# Shaping a nanobody against glutathione S-transferase GST-6.0

The target was GST-6.0, from Pseudomonadota: MTITLYHAPGACSIATYVSLLEAGADFDVELISLAKKEQTSDRYKALNPKQKVPYLVVDGKGLSENAAILTWIASTYPDANLLPKDTFERARAISHMNWFSSGMHPHITRHFRTAKFCEIESAHEDIKAKAKAMFFEQMALVEQELDGRTWFFDHNTACDAYFFWVYDRALREDFDLSEFRNCTAHYEAMKERPNVQKALAHTQ

The starting binder was this nanobody: EVQLVESGGGLVQAGGSLRLSCVASGITFGDEIQAWYRQPPGNERDWVATIQGGSTYYADSVKGRFTVSRDNAKNTLYLQMNSLEPEDTATYYCWDVKHKIWGQGTLVTVSS

The predicted pose of the binder on its target:
């Protein structure tokens, strides 16, 4: 089985990279530079018309969407315990990944890429303020859920790798996250993991 | 040995149609990614169309005019090119992602 991950440093594909490492998978990594706009190149569009990372190619078959890819990795490497084994708890883990992808990530994007959503410059500060406020509402829910816990579930899962990125991306947007002490503890615990350190070091 | 062989290129008037074929040998096409690229004279290869399973995707410049398809029983990838324009003049290549191989190319010339 030949696995290639298309990854961009700083992008949510870090969660995929960490999860492949935790799975003990044999895989190749192809870096896509977002700064050079390589995601819009003909080479990448031929593989992935959505022009986003992560993208996984397994034996010549492509799979997009972080939550779907993380679910595939967990199913392919069941001994790595990347998702809960109980059917309902597994669905709850998938629910969390969808929450991060549709309920948290887009608010950061609206703050980061405001001009993509609105050409009226005088509206940008209001859009940024609303995006940040909506993101903080979701962070407050995560903060409550992590109270008294190290991980979202009984052990480290793909959900933890995904939220690690959500938190990290918010820090790089200069959000003050000091009120979310449980989320900060989670982030720091993830940073101590060797596979997280390995994935973060791969920038070139 | 694994080979991809394109055919069906030639000279055609603007507004005309051509159907390109890419026959694989040494491998069997399945539901993997295959793509068509083209290289206009003096330019780099540009992506044209991709097929994966039942899904097809097209570059904006050819969308609505070109159709990619695959016949697995004949081990053949097709590119149906309609409403051809002089800007479609190029050497057309097929690409198989799993084996990372190119065909030799087939020349399409569209006269005005």
């Amino acid at each position: 089985m030949t696995i290639t991950l298309y990854h961009a440093p700083g992008a949510c594909s870090i969660a995929t990279y960490v999860s492949l490492l935790e799975a003990g998978a044999d895989f190749d990594v192809e870096l896509i530079s977002l700064a050079k706009k390589e995601q819009t190149s003909d080479r990448y569009k031929a593989l992935n018309p959505k022009q986003k990372v992560p993208y996984l190619v397994v034996d010549g078959k492509g799979l997009s969407e972080n939550a779907a890819i993380l679910t595939w990795i967990a199913s392919t490497y069941p001994d790595a315990n990347l998702l809960p084994k109980d059917t309902f708890e597994r669905a709850r883990a998938i629910s969390h990944m969808n929450w991060f992808s549709s309920g948290m990530h887009p608010h950061i994007t609206r703050h980061f890429r405001t001009a993509k959503f609105c050409e009226i410059e005088s509206a940008h500060e209001d859009i940024k303020a609303k995006a940040k406020a909506m993101f903080f509402e979701q962070m407050a829910l995560v903060e409550q859920e992590l109270d008294g816990r190290t991980w979202f579930f009984d052990h480290n899962t793909a959900c933890d790798a995904y939220f690690f990125w959500v938190y990290d991306r918010a820090l790089r947007e200069d959000f003050d996250l000091s009120e979310f002490r449980n989320c900060t503890a989670h982030y720091e615990a993830m940073k101590e993991r060797p596979n997280v350190q390995k994935a973060l070091a791969h920038t070139q | 040995e694994v080979q991809l062989v394109e055919s069906g290129g030639g000279l055609v008037q603007a507004g005309g149609s051509l159907r390109l074929s890419c026959v694989a040998s040494g491998i069997t096409f399945g539901d993997e990614i295959q793509a068509w690229y083209r290289q206009p004279p003096g330019n780099e290869r540009d992506w044209v169309a991709t097929i994966q399973g039942g899904s097809t995707y097209y570059a904006d410049s050819v969308k609505g005019r070109f159709t990619v398809s695959r016949d697995n029983a004949k081990n053949t990838l097709y590119l149906q090119m309609n409403s051809l324009e002089p800007e479609d003049t190029a050497t057309y290549y097929c690409w198989d992602v799993k084996h990372k191989i190119w065909g030799q190319g087939t020349l399409v010339t569209v006269s005005s």

Let's begin with the site, numbering each chain sequentially rather than by an antibody scheme. A target helix carrying D42, K45, A46 and L47 led into a loop at P49. Beside it lay strands bearing Y6, Y55, V57, K61 and G62, with a turn at D59 and G60.

The nanobody's CDR1 lay along G60 and K61, CDR2 reached A46, P49 and G62, and CDR3 touched L47 and the turn. Its framework W47 rested on the helix. All structures and effects here came from computational prediction, and real binding may differ. Each variant was built on the best design so far, the template.

## K to Q at position 98

This CDR3 mutation was predicted to impair binding. Glutamine lay against target D59 and G60 just as lysine had, so the contacts did not explain the loss.

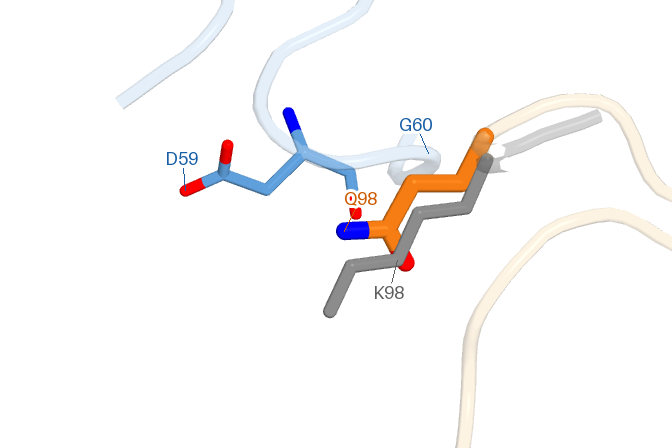
K to Q at position 98 beside target D59 and G60, with the old side chain gray, the new one orange and target residues blue. Each close-up shows one of several predicted models, with close polar atoms joined by dashes; the text counts only contacts that most of the models share.

## I to Y at position 33, Q to N at 52, K to A at 98

This variant scored far below the template. Binder I33 and Q52 had hydrogen-bonded to the target backbone at G60 and G62, with K98 against the turn. The variant could not be placed reliably, so no single mutation could be blamed.

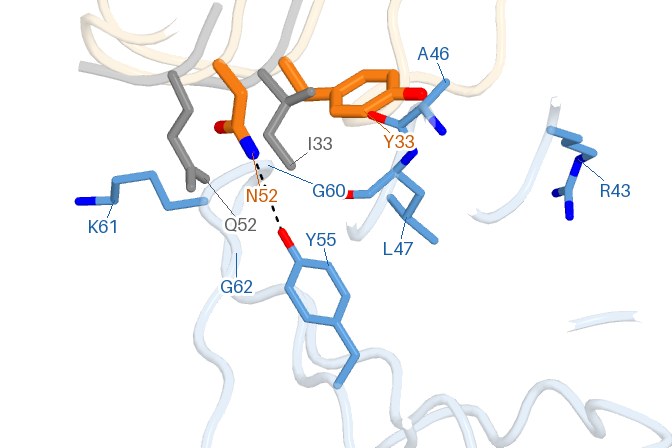
I to Y at position 33 and Q to N at 52, near target L47, Y55, G60 and G62.

## Q to N at position 52, V to Y at 97, K to H at 98

Together, these mutations were expected to enhance affinity. In CDR2, N52 kept the bond to target G62 and added one to Y55. In CDR3, valine had touched only target L47, whereas tyrosine also reached V57 and hydrogen-bonded to Y6. Binder H98 bonded to the backbone of target D59.

Some framework contacts with the helix disappeared, including a close approach between the negatively charged binder D46 and target D42. The credit belonged to the set, which became the template.

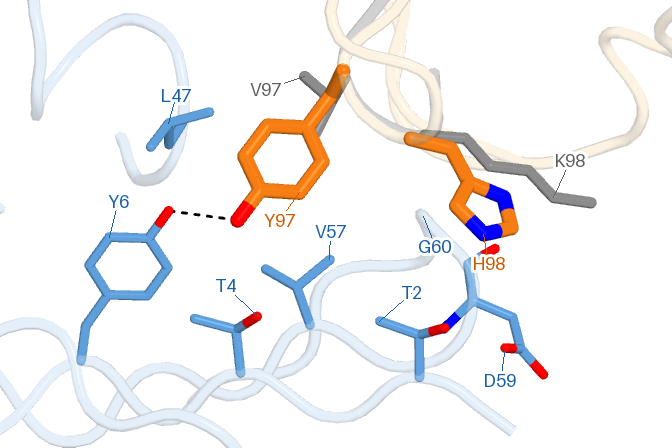
V to Y at position 97 and K to H at 98, with target Y6, L47, V57 and D59.

## D to L at position 31, N to R at 52

This pair was predicted to be strongly deleterious. Binder D31 had rested against target K61, and N52 had linked Y55 and G62. No dependable pose emerged, though arginine may have been too long for asparagine's place.

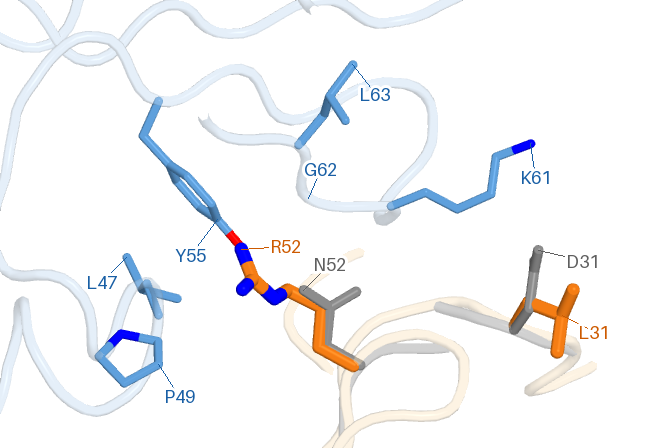
D to L at position 31 and N to R at 52, overlaid on the template's pose near target Y55, K61 and G62.

## D to K at position 31, I to V at 33, Y to G at 57

A large drop in affinity was expected here, and the binding geometry was uncertain. Lysine may have repelled target K61, while valine offered less bulk against target V57. Glycine removed the binder tyrosine that had covered target P49 and bonded to the L47 backbone.

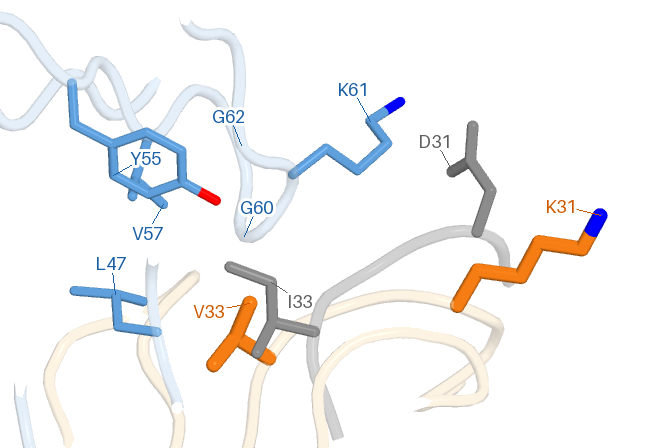
D to K at position 31 and I to V at 33, near target V57, G60 and K61.

## N to D at position 52, Y to A at 97, H to K at 98

These mutations were predicted to be very harmful, and gave no trustworthy pose. The replaced residues had hydrogen-bonded to target Y55, G62, Y6 and D59. Alanine probably could not span the surface that tyrosine had covered, although its effect was not isolated.

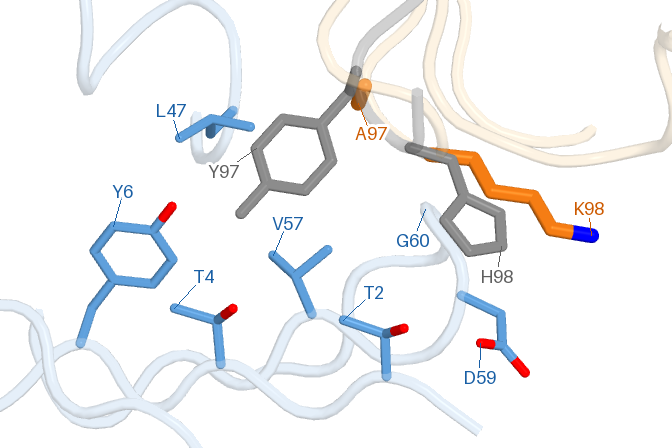
Y to A at position 97 and H to K at 98, with target Y6, L47, V57 and D59.

## E to D at position 32, Y to F at 97, H to D at 98

The variant scored far below the template, with its placement unresolved. Binder E32 had touched target G60. Phenylalanine lacked the hydroxyl for bonding to target Y6, and aspartate at 98 may have been repelled by target D59.

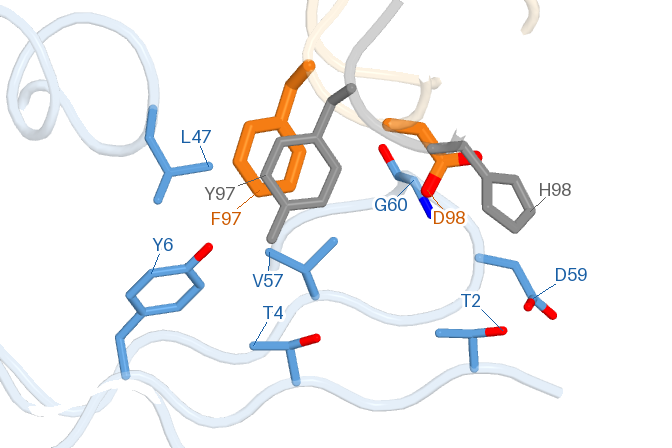
Y to F at position 97 and H to D at 98, near target Y6, V57, D59 and G60.

## Y to R at position 97

On its own, this mutation was predicted to impair binding severely. No reliable pose remained to inspect, but a flexible, charged side chain plausibly suited the largely hydrophobic patch of target Y6, L47 and V57 less well than an aromatic ring.

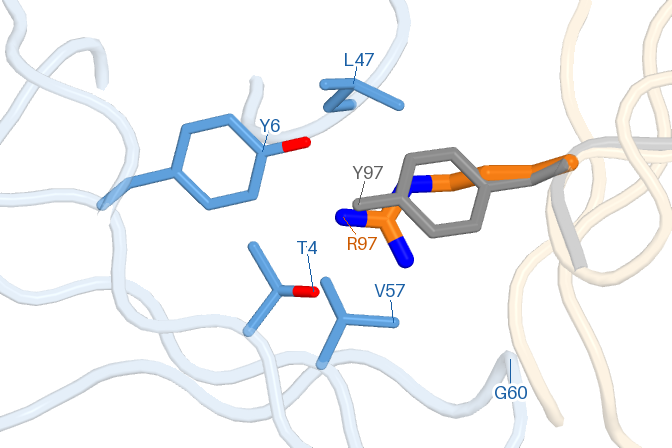
Y to R at position 97, overlaid on the template's pose beside target Y6, L47 and V57.

## A to I at position 35

This CDR1 mutation was predicted to be beneficial. Alanine had made no lasting contact, whereas isoleucine reached target A46, perhaps filling space against the helix. Although binder W95 lost touch with target L47, the variant became the template.

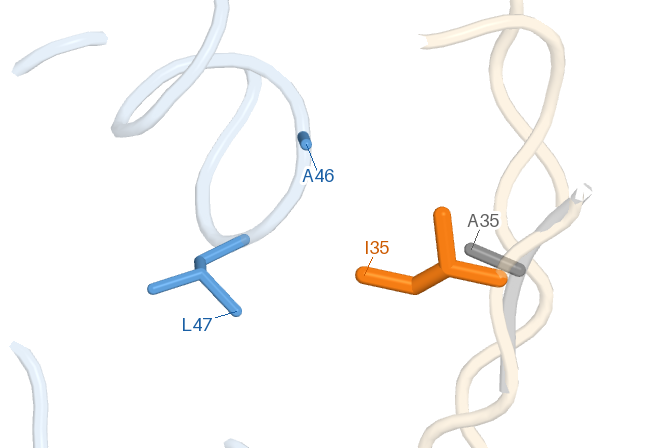
A to I at position 35, beside target A46 and L47.

## N to D at position 52, Y to M at 57

These CDR2 mutations were expected to reduce affinity sharply. Aspartate kept the bond to target G62 but lost the one to Y55. Methionine still touched target P49, without tyrosine's bond to the L47 backbone, and binder D31 left target K61. Packing alone apparently could not replace the polar contacts.

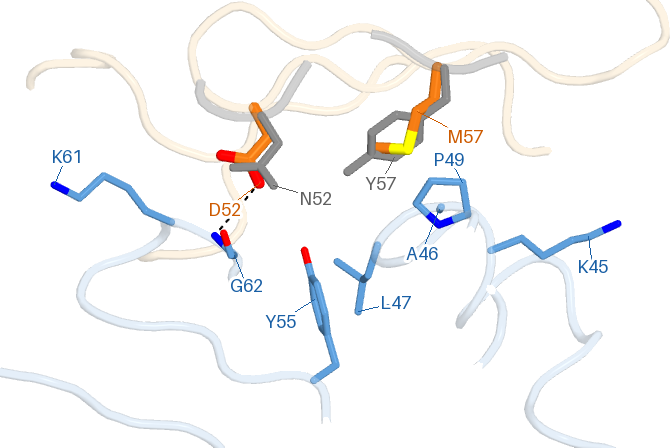
N to D at position 52 and Y to M at 57, with target L47, P49, Y55 and G62.

## I to K at position 33, H to N at 98

The prediction for this pair was strongly deleterious, with no clear binding arrangement. Binder I33 had lain against target V57 and G60, and H98 had bonded to the D59 backbone. Placing lysine's charge beside a hydrophobic valine may have been costly.

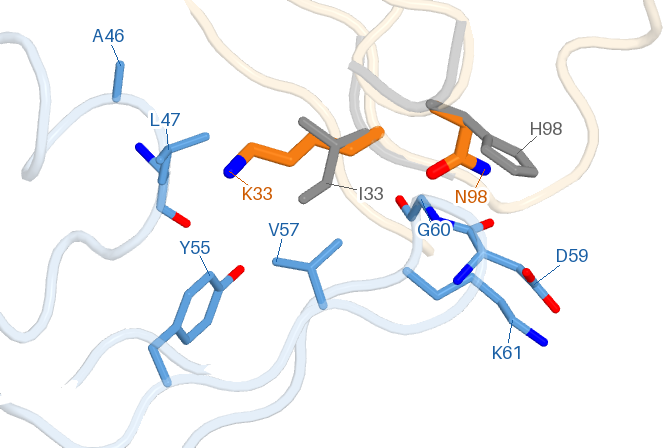
I to K at position 33 and H to N at 98, overlaid on the template's pose near target V57, D59 and G60.

## I to F at position 33, Y to F at 57

This variant scored far below the template. Notice that F33 touched more of the target, adding L47, Y55 and G62. However, binder N52 traded its bond to Y55 for one to the G60 backbone, and F57 lacked tyrosine's bond to L47. The broader packing apparently did not compensate.

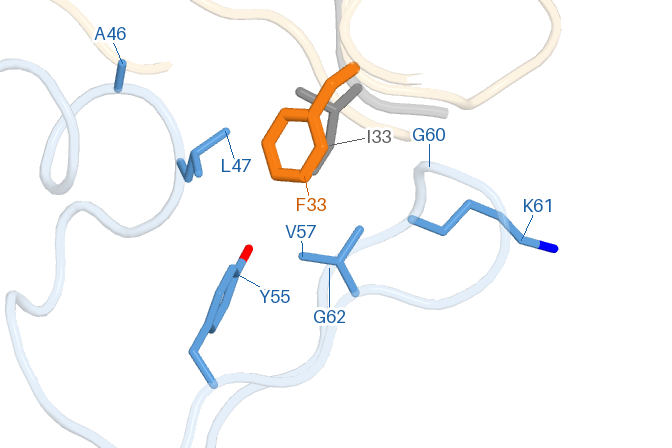
I to F at position 33, among target L47, Y55, V57 and G62.

## E to D at position 32, Y to I at 57

Binding was predicted to be greatly impaired. Binder D32 gained a salt bridge to target K61 but left D59, while its neighbor D31 lost K61. Isoleucine kept target P49 but, like methionine and phenylalanine, gave up the bond to the L47 backbone, suggesting a shared weakness.

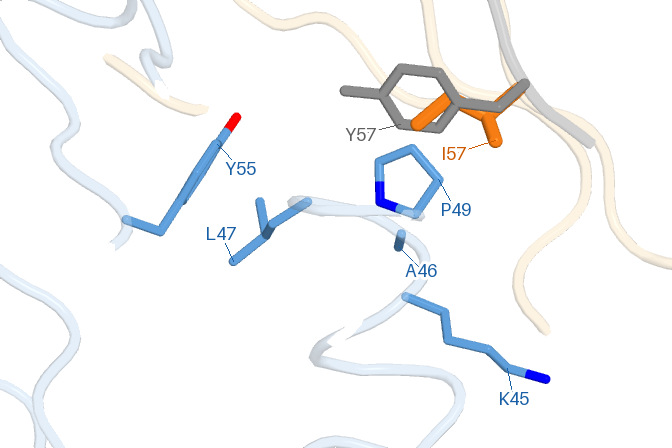
Y to I at position 57, near target A46, L47 and P49.

## E to R at position 32, Y to H at 57

This pair was predicted to improve binding. Histidine stayed against target P49 and replaced the L47 bond with bonds to the backbone of K45 and A46. Arginine bonded to the backbone of target D59, a contact that binder H98 gave up, and its positive charge may have suited that acidic turn. Both mutations entered the template, their separate contributions unknown.

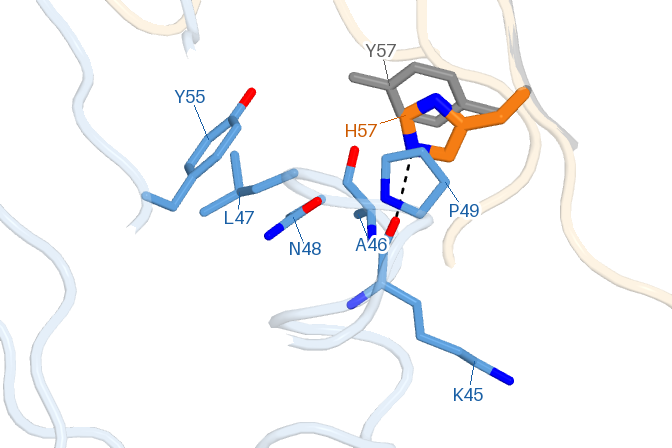
Y to H at position 57, with target K45, A46 and P49.

## N to E at position 52

This mutation was expected to reduce affinity. Glutamate kept the bond to target G62 and touched K61, but lost the bond to Y55. As with aspartate, that loss offered a likely explanation.

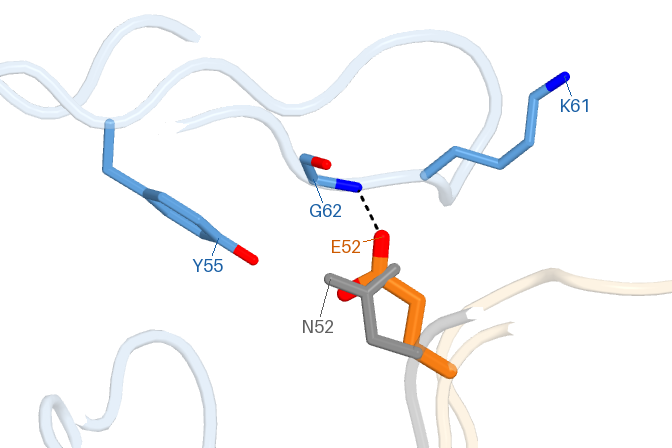
N to E at position 52, beside target Y55, K61 and G62.

## D to Q at position 31, T to I at 50, H to Y at 98

The combination was predicted to be very harmful. Q31 only grazed target K61, while Y98 retained histidine's contacts with the turn. Isoleucine at 50 touched target L47 but lost threonine's bond to the A46 backbone, and binder H57 lost its backbone bonds too. A loosened hold on the helix may have been responsible.

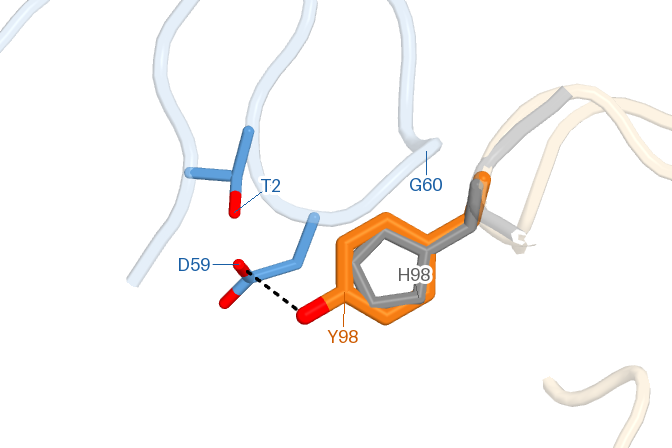
H to Y at position 98, near target T2, D59 and G60.

## The resulting design and what the target favored

The best design scored far above the start. It carried E to R at position 32, A to I at 35, Q to N at 52, Y to H at 57, V to Y at 97 and K to H at 98.

Its sequence was: EVQLVESGGGLVQAGGSLRLSCVASGITFGDRIQIWYRQPPGNERDWVATINGGSTHYADSVKGRFTVSRDNAKNTLYLQMNSLEPEDTATYYCWDYHHKIWGQGTLVTVSS

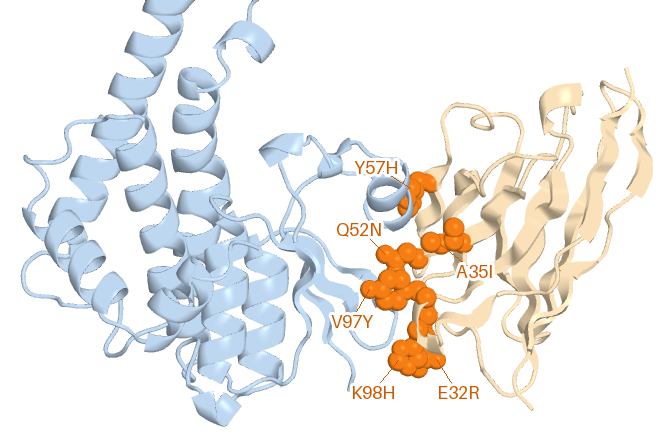
The whole final complex, with the target pale blue, the binder pale orange and side chains differing from the start as orange spheres.

So what did this target want? The predictions favored polar CDR2 side chains that could hydrogen-bond to exposed target backbone: T50 to A46, H57 to K45 and A46, and a small, neutral N52 linking G62 with the side chain of Y55.

For packing, they favored binder Y97 over target L47 and V57 with a bond to Y6, I33 against V57 with its backbone paired to G60, and W47 on the helix. Binder I35 was predicted to help, although its contact with A46 did not persist in the final model. Binder R32 and H98 covered the target's turn, with D31 beside K61.

The clearest things to avoid, each tested alone, were arginine at binder position 97, glutamate at 52 and glutamine in place of lysine at 98. Combined mutations also argued, less directly, against nonpolar residues at 50 or 57 and charged or aromatic ones at 33. The predictions did not reward extra contact that came at the cost of CDR2's hydrogen bonds.